Side-chain swaps in a minibinder against an archosaur pancreatic secretory trypsin inhibitor-like protein

A tyrosine near the end of a leucine-rich helix marks one edge of the binding site on this target, a pancreatic secretory trypsin inhibitor-like protein from Archosauria. The site runs along that helix and onto neighboring loops that mix hydrophobic and basic side chains. All structures and outcomes here are computed rather than measured, with each effect judged by comparing predicted interfaces.

Target sequence: MKATVLFLLLSLALCCYQGNAETGGAAGRGTEATCGNYNLRKGCTKIFDPICGTDNLLYGNECLLCFQNLQRNTNVRIKNRGMC

Starting binder, 93 residues: DMAAIKFNFLMIKLSREEIKKVVKEKKASGHHEIKKIEKKAKKLFKELKKLKKELKKTMKMHKSGGPPEEIKMKIIIIMIKLEFVAMEIMEIQ

Co-folded model of the target and the binder:
């Protein structure tokens, strides 16, 4: 199975398994992620540095939050750094 | 939770298979940095082995009736680390 498909399945599983993703409920809160520092075409760093998004989902790092916003055309911001 | 655990086991298996396939294809094509790719693949296999061990511990905890919130968080963290592995595989393709 192609690595891109593995990534997409894992991304979907993280969204669904964490449950209770609140679309728009926490919109307008939190801190805007600094996505300009990342080259998302080359991929993200693989450092576990968890970020809790304003959608209440746990992201592996800030770069992954930025990547998901791009892929899903969303504007999830940082609710807090660290675990939810 | 058992479904998520089984999903993570499957993702580990498929990740190992994809790494083997990518290395084989790069080696057959005579890639000038094949030793660097093989070194990365070895590190990824070690990470996948570590994740499988953690997943087995999590499954045992679940079957023993362990705390559901702790089990869920362990499953989520493993999924995130598997996401990192998938990104690393894309990088060596």
């Amino acid at each position: 199975m192609k690595a891109t498909v593995l990534f997409l399945l894992l991304s979907l599983a993280l969204c669904c398994y964490q449950g209770n993703a609140e679309t728009g409920g926490a919109a307008g809160r939190g801190t805007e992620a600094t996505c300009g520092n990342y080259n998302l075409r080359k991929g993200c760093t693989k450092i576990f540095d968890p970020i809790c998004g304003t959608d209440n989902l746990l992201y592996g790092n800030e770069c992954l939050l930025c990547f998901q916003n791009l892929q899903r055309n969303t504007n999830v911001r940082i609710k807090n750094r660290g675990m939810c | 939770d058992m479904a998520a655990i089984k999903f993570n086991f499957l993702m580990i298996k498929l990740s190992r298979e994809e790494i083997k396939k990518v290395v084989k294809e790069k080696k057959a094509s005579g890639h000038h940095e094949i030793k660097k790719i093989e070194k990365k693949a070895k590190k990824l296999f070690k990470e996948l082995k570590k994740l499988k061990k953690e997943l087995k511990k999590t499954m045992k905890m679940h079957k023993s009736g362990g705390p559901p919130e702790e089990i869920k968080m362990k499953i989520i963290i493993i999924m995130i680390k598997l996401e990192f592995v998938a990104m690393e595989i894309m990088e060596i393709q």

The binder meets the target mainly through helices 1 and 3. Every swap is in the binder, and each variant is built on and compared with the baseline, the best design so far.

1. Swapping glutamate 18 to lysine, isoleucine 75 to leucine and methionine 79 to glutamine is predicted to be strongly deleterious. The variant has no reliable pose, leaving only the old contacts as a guide. Binder Met79 lies against target Ala13, Leu14 and Tyr17, a largely nonpolar patch that may suit an amide poorly, and binder Ile75 also touches that tyrosine. The new lysine could also repel target Lys2.

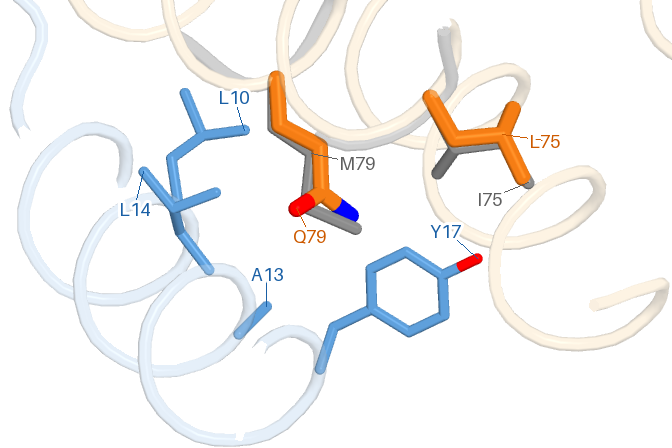
Methionine 79 to glutamine and isoleucine 75 to leucine near target Leu14 and Tyr17, with old side chains gray, new ones orange and target residues blue. Each close-up shows one of several predicted models, with close polar atoms joined by dashes; the text goes by what most predictions agree on, which may be fewer bonds.

2. Methionine 11 to isoleucine with lysine 72 to tyrosine is predicted to be neutral, and the baseline stays. The new tyrosine meets target Tyr17 and Gln18, as the lysine does. The shorter isoleucine keeps target Leu10 but no longer reaches Leu9, a contact that seems dispensable.

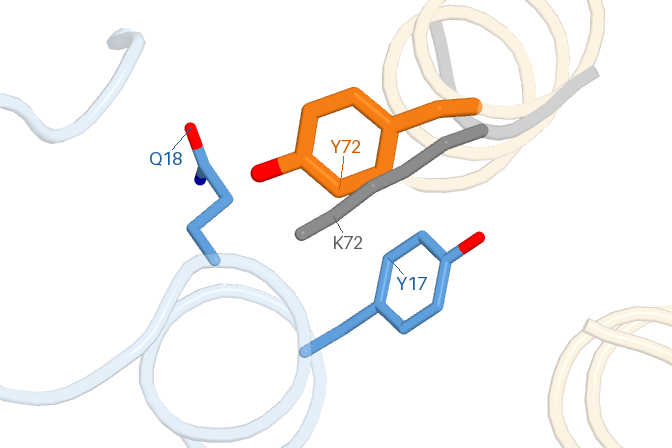
Lysine 72 to tyrosine beside target Tyr17 and Gln18.

3. The variant with phenylalanine 84 to alanine and methionine 90 to proline ranks worse. Binder Phe84 spans target Lys46, Ile47, Phe48, Gly60 and Leu64, whereas alanine reaches only Lys46. Proline keeps target Ala3 but gives up Thr4 and Phe7, and the salt bridge from binder Glu91 to target Lys46 disappears. Lost packing at either position could be responsible, as could proline's strain on helix 3.

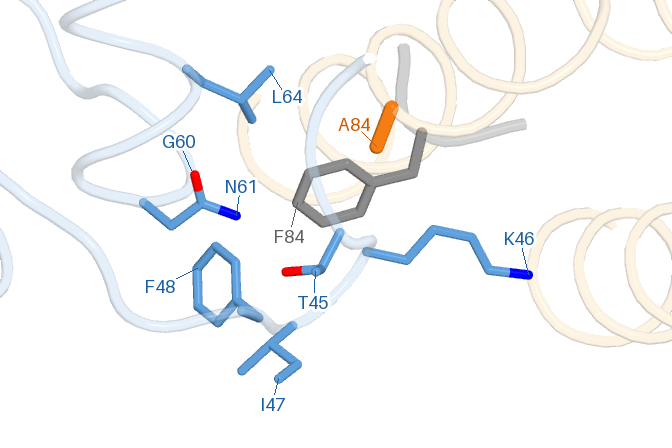
Phenylalanine 84 to alanine among target Lys46, Ile47, Phe48 and Leu64.

4. Together, alanine 4 to arginine, isoleucine 75 to leucine and methionine 79 to arginine are computed to be unfavorable. Binder Arg4 and Arg79 gain hydrogen bonds to the backbones of target Tyr17 and Leu58, respectively. However, binder positions 1, 72, 75 and 79 all lose contacts with that tyrosine. The new bonds apparently fail to repay those losses and the cost of placing a charge against target Leu10 and Leu14.

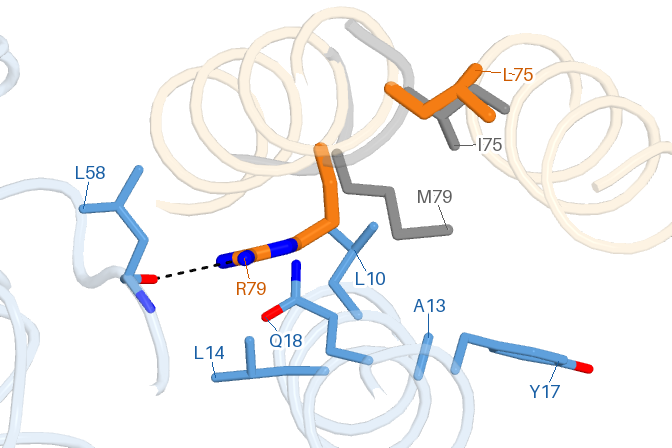
Methionine 79 to arginine and isoleucine 75 to leucine near target Leu10, Leu14, Tyr17 and Leu58.

5. Changing phenylalanine 7 to isoleucine, serine 15 to lysine and isoleucine 89 to leucine is predicted to diminish binding sharply. The complex cannot be modelled with confidence. In the baseline, binder Phe7 covers target Leu9, Leu10 and Ala13, which a smaller, branched side chain may do less well. The other swaps, near target Leu6 and Ala3, could also contribute.

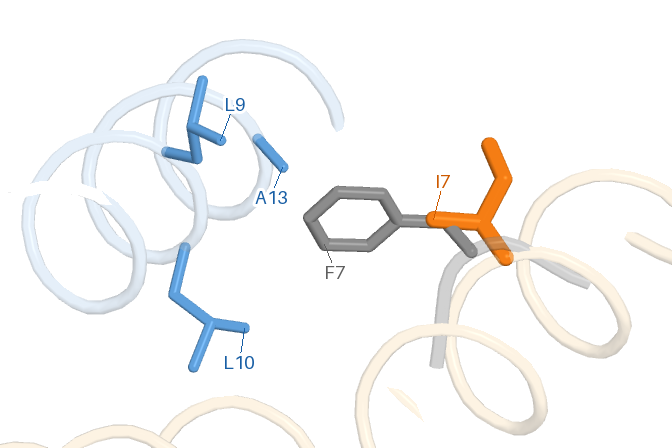
Phenylalanine 7 to isoleucine beside target Leu9, Leu10 and Ala13.

6. A variant combining glutamate 18 to leucine, isoleucine 75 to threonine and methionine 79 to glutamate ranks far worse. Its placement on the target is uncertain. One plausible cause is the carboxylate at binder position 79, which would have to shed water to sit against target Ala13 and Leu14, though that swap is not tested alone.

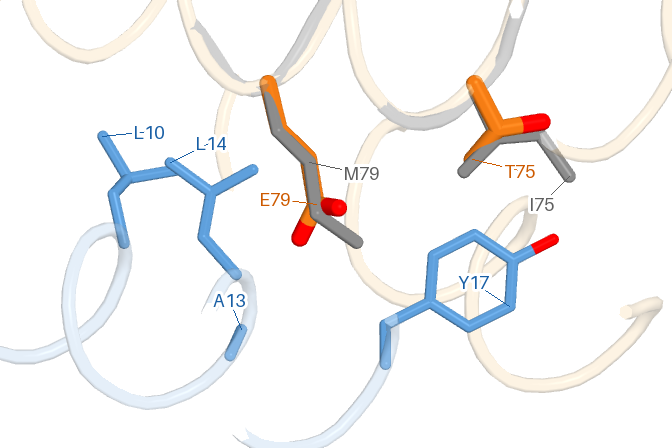
Methionine 79 to glutamate and isoleucine 75 to threonine near target Ala13, Leu14 and Tyr17.

7. With glutamate 18 to aspartate and methionine 79 to tryptophan, the design is predicted to bind worse. Tryptophan keeps methionine's partners and adds packing and a backbone hydrogen bond at target Leu10, while aspartate touches target Met1 instead of Lys2. Elsewhere, binder Phe7 loses target Leu10 and binder Leu14 loses target Leu6. The bulky ring may gain its contacts at the expense of helix 1.

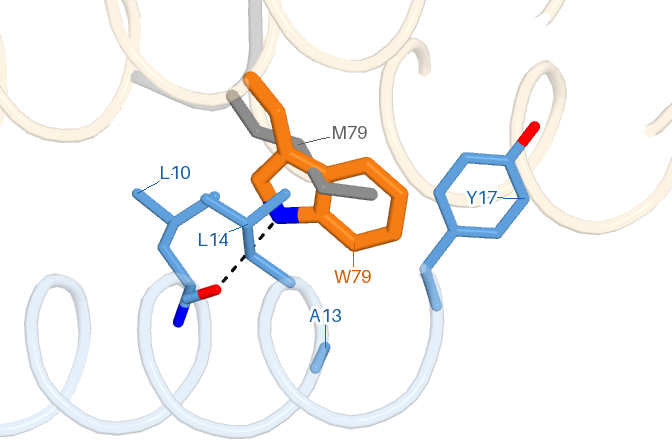
Methionine 79 to tryptophan beside target Leu10, Ala13, Leu14 and Tyr17.

8. Phenylalanine 84 to leucine, alanine 86 to isoleucine and isoleucine 89 to glutamate together rank about level with the baseline and are not kept. Leucine holds target Lys46, Phe48 and Leu64 but misses Ile47 and Gly60. Binder Ile86 adds target Ala3, which position 89 still touches. Gains and losses may cancel, but an aromatic ring seems unnecessary at position 84.

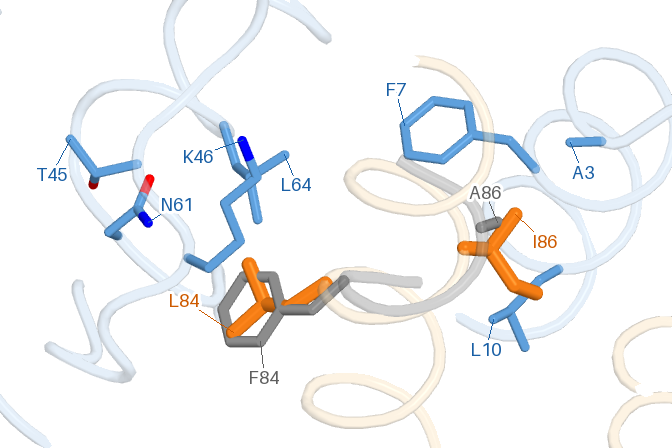
Phenylalanine 84 to leucine and alanine 86 to isoleucine near target Ala3, Phe7, Lys46 and Leu64.

9. Swapping isoleucine 76 to valine, glutamate 83 to aspartate and alanine 86 to arginine is computed to be highly unfavorable. No dependable pose emerges. The binder's small Ala86 sits against target Leu6 and Phe7, where a long, charged arginine probably fits badly. The other swaps shorten side chains that reach target Tyr17 and Gln18 from position 76, and target Phe7 and Leu10 from position 83.

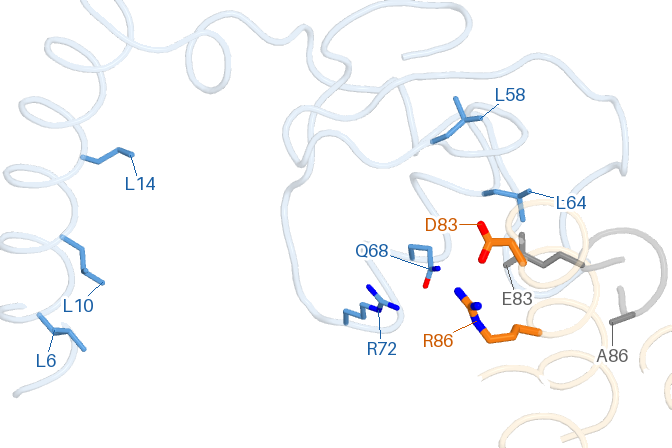
Glutamate 83 to aspartate and alanine 86 to arginine near target Leu6, Leu10, Leu14 and Gln68.

10. Aspartate 1 to methionine, serine 15 to threonine and phenylalanine 84 to methionine are jointly predicted to be beneficial, and all enter the baseline. Binder Met84 retains target Lys46, Ile47, Phe48 and Leu64. Binder Met1 gives up a hydrogen bond to target Tyr17, and binder Thr15 only grazes target Leu6. Meanwhile, binder Glu18 gains contact with target Ala3 and Leu6, including a hydrogen bond to the Ala3 backbone. A flexible methionine at 84 may let the helices settle better, although the credit cannot be divided.

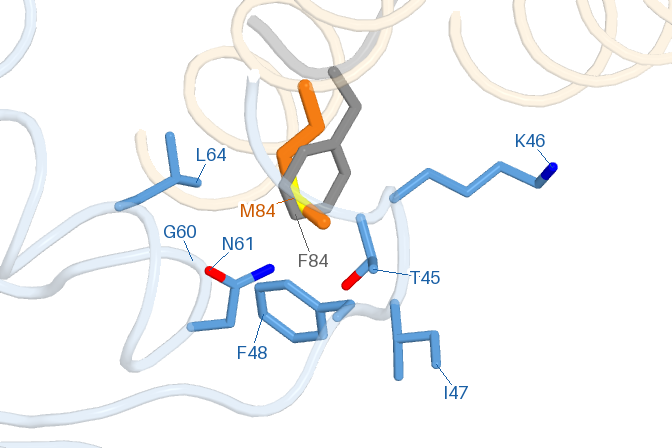
Phenylalanine 84 to methionine among target Lys46, Ile47, Phe48 and Leu64.

11. Leucine 82 to phenylalanine with methionine 90 to serine is predicted to diminish binding greatly. Position 82 still touches target Leu10, but serine loses target Phe7 and only brushes Ala3 and Thr4. Binder Glu18 also lets go of target Ala3, and binder Leu14 of target Leu6. The pattern suggests a looser hold on the start of the target helix, from the smaller serine, the bulkier ring or both.

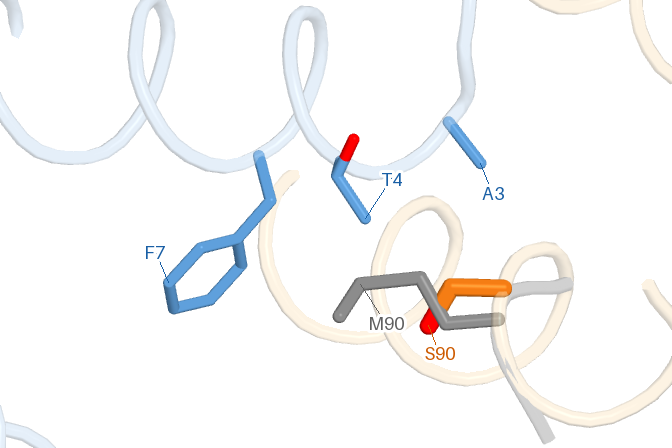
Methionine 90 to serine beside target Ala3, Thr4 and Phe7.

12. The predicted effect of phenylalanine 7 to tryptophan with leucine 14 to lysine is neutral, so neither is carried forward. Tryptophan keeps target Leu10 and Ala13 and, along with binder Met11, picks up target Leu9. Lysine loses target Met1 and hardly reaches Leu6. Better coverage in one part of helix 1 may offset poorer coverage in another.

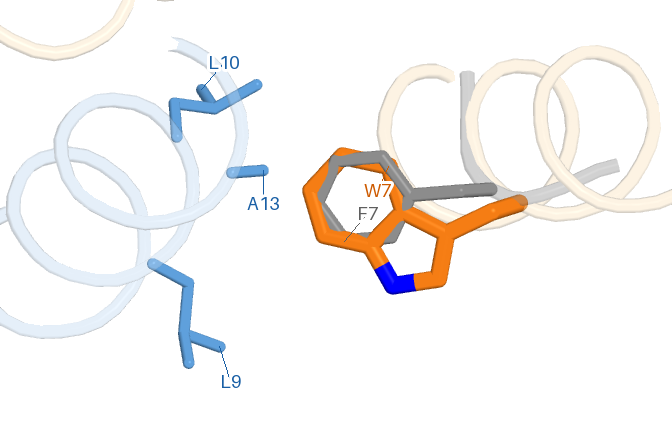
Phenylalanine 7 to tryptophan beside target Leu9, Leu10 and Ala13.

13. Methionine 1 to isoleucine with isoleucine 80 to valine ranks worse. Position 1 stays at the fringe of target Tyr17, and valine keeps target Leu14, Phe48 and Leu58, so these contacts do not explain the result. Valine may fill the space less snugly. Binder Lys40 also comes close to the like-charged target Lys46, and binder Glu83 loses target Leu14.

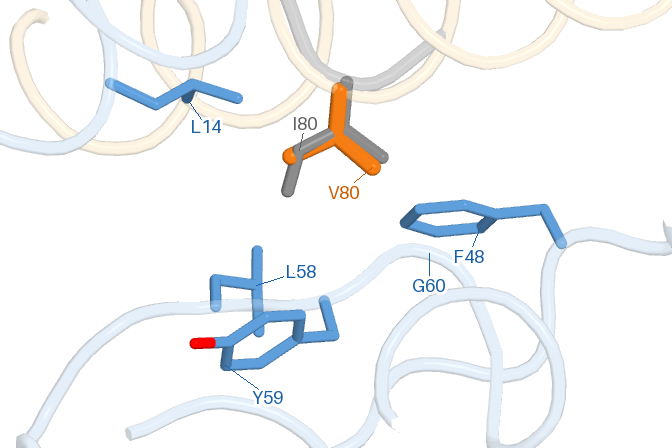
Isoleucine 80 to valine among target Leu14, Phe48 and Leu58.

14. Swapping lysine 72 to arginine and glutamate 91 to phenylalanine is predicted to boost binding, and this variant becomes the baseline. Arginine preserves lysine's packing and backbone hydrogen bond at target Tyr17. Phenylalanine gives up a hydrogen bond to the backbone of target Cys44 but lies along Arg41 as well as Lys42 and Gly43. A ring may suit the nonpolar stems of these basic residues, though either swap could supply the gain.

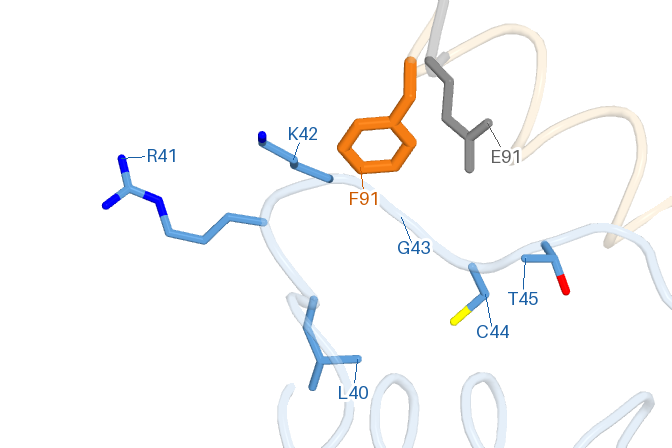
Glutamate 91 to phenylalanine beside target Arg41, Lys42, Gly43 and Cys44.

15. Leucine 44 to valine with isoleucine 75 to serine is computed to be favorable, and both swaps are kept. Binder position 44, in helix 2, loses its faint contact with target Lys46, and serine only skims target Tyr17, where isoleucine makes fuller contact. The contacts offer no clear reason for the gain, but they suggest that position 75 need not be hydrophobic.

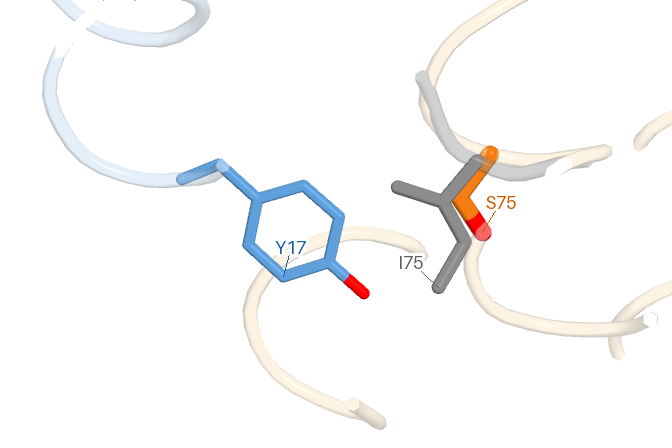
Isoleucine 75 to serine beside target Tyr17.

16. The combination of asparagine 8 to leucine, methionine 84 to lysine and phenylalanine 91 to aspartate is predicted to be severely deleterious. It yields no trustworthy pose. Lysine would bring a positive charge among target Ile47, Phe48 and Leu64, close to Lys46. Aspartate removes the ring that, in this baseline, reaches target Phe67 as well as the basic loop. Both seem likelier causes than the swap at position 8, which has no lasting target contact.

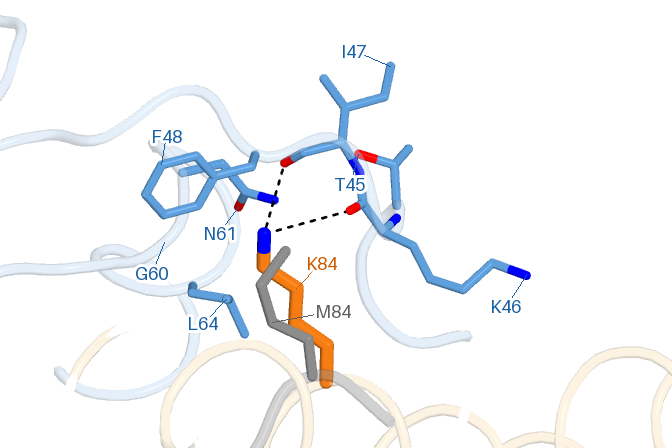
Methionine 84 to lysine among target Lys46, Ile47, Phe48 and Leu64.

17. With leucine 82 to tyrosine and methionine 90 to phenylalanine, the variant is predicted to bind far worse. Tyrosine still meets target Leu10, and phenylalanine still meets target Ala3, Thr4 and Phe7. Yet binder Phe7 loses target Leu10, and binder Leu14 loses target Met1 and Leu6, so the larger rings may displace helix 1. As in variant 11, the effects of positions 82 and 90 cannot be separated.

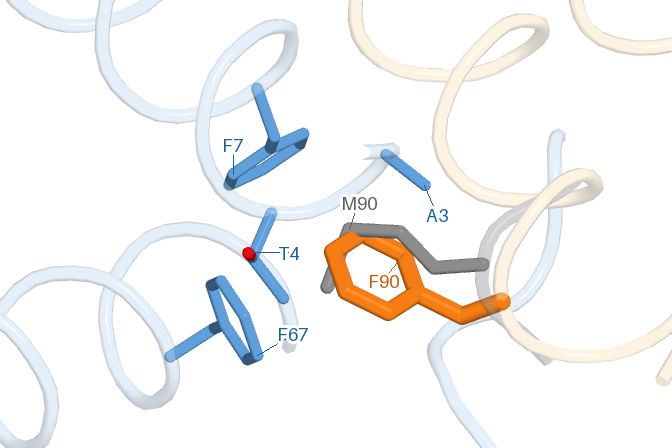
Methionine 90 to phenylalanine near target Ala3, Thr4, Phe7 and Phe67.

18. Changing serine 75 to leucine, glutamate 83 to proline and methionine 87 to isoleucine ranks far worse. The binding arrangement is unresolved. Proline cannot make binder Glu83's hydrogen bonds to target Ser11 and Gln68, and it probably distorts helix 3. Isoleucine may also lack the reach of binder Met87, which extends across target Phe7, Gly43, Cys44, Leu64 and Phe67.

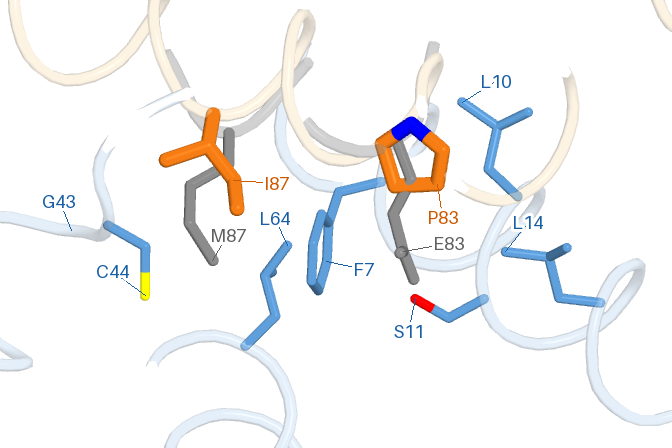
Glutamate 83 to proline and methionine 87 to isoleucine, overlaid on the baseline pose near target Phe7, Ser11, Cys44 and Leu64.

The best design overall is variant 15, which ranks far better than the start and has a confidently predicted interface. It carries aspartate 1 to methionine, serine 15 to threonine, leucine 44 to valine, lysine 72 to arginine, isoleucine 75 to serine, phenylalanine 84 to methionine and glutamate 91 to phenylalanine.

Final binder: MMAAIKFNFLMIKLTREEIKKVVKEKKASGHHEIKKIEKKAKKVFKELKKLKKELKKTMKMHKSGGPPEEIRMKSIIIMIKLEMVAMEIMFIQ

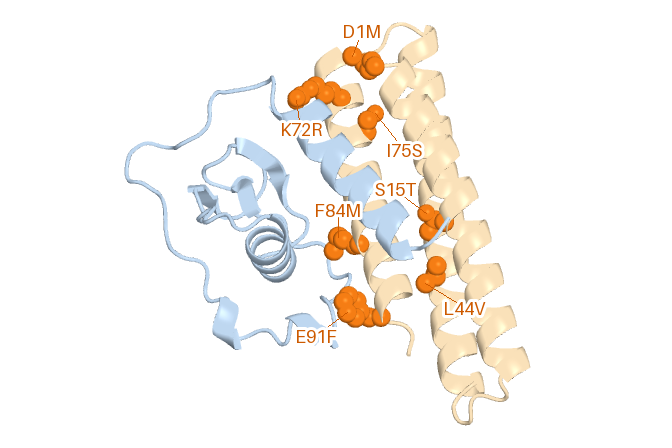
The whole final complex, with the target pale blue, the binder pale orange and side chains that differ from the start as orange spheres.

The predictions favor a mostly hydrophobic face on binder helix 3 that bridges the target's first helix and its loops. Because the swaps come in groups, preferences at single positions are inferences. At the center, the favored residues are methionine at 79 against target Ala13 and Leu14, and isoleucine at 80 against target Leu14, Phe48 and Leu58. Position 84 suits a sizable nonpolar side chain, with methionine in the best design and phenylalanine or leucine also workable. Binder Met87 and Met90 cover target Phe7, while binder Glu83 supplies hydrogen bonds to target Ser11 and Gln68.

Around that center, the predictions favor phenylalanine at 91 along the target's basic loop, paired with arginine at 72 beside target Tyr17. Position 75 can be small and polar. Helix 1 appears to do best with an aromatic residue at 7 and with its contacts near the target's N-terminus preserved.

The predictions disfavor variants with polar, charged or very bulky residues at 79, alanine or lysine at 84, a shorter side chain at 80, arginine at 86 or proline in helix 3. They also disfavor an aromatic ring at 82 combined with the loss of binder Met90. Across this site, nonpolar side chains that fit without disturbing their neighbors are expected to serve better than added bulk or buried charge.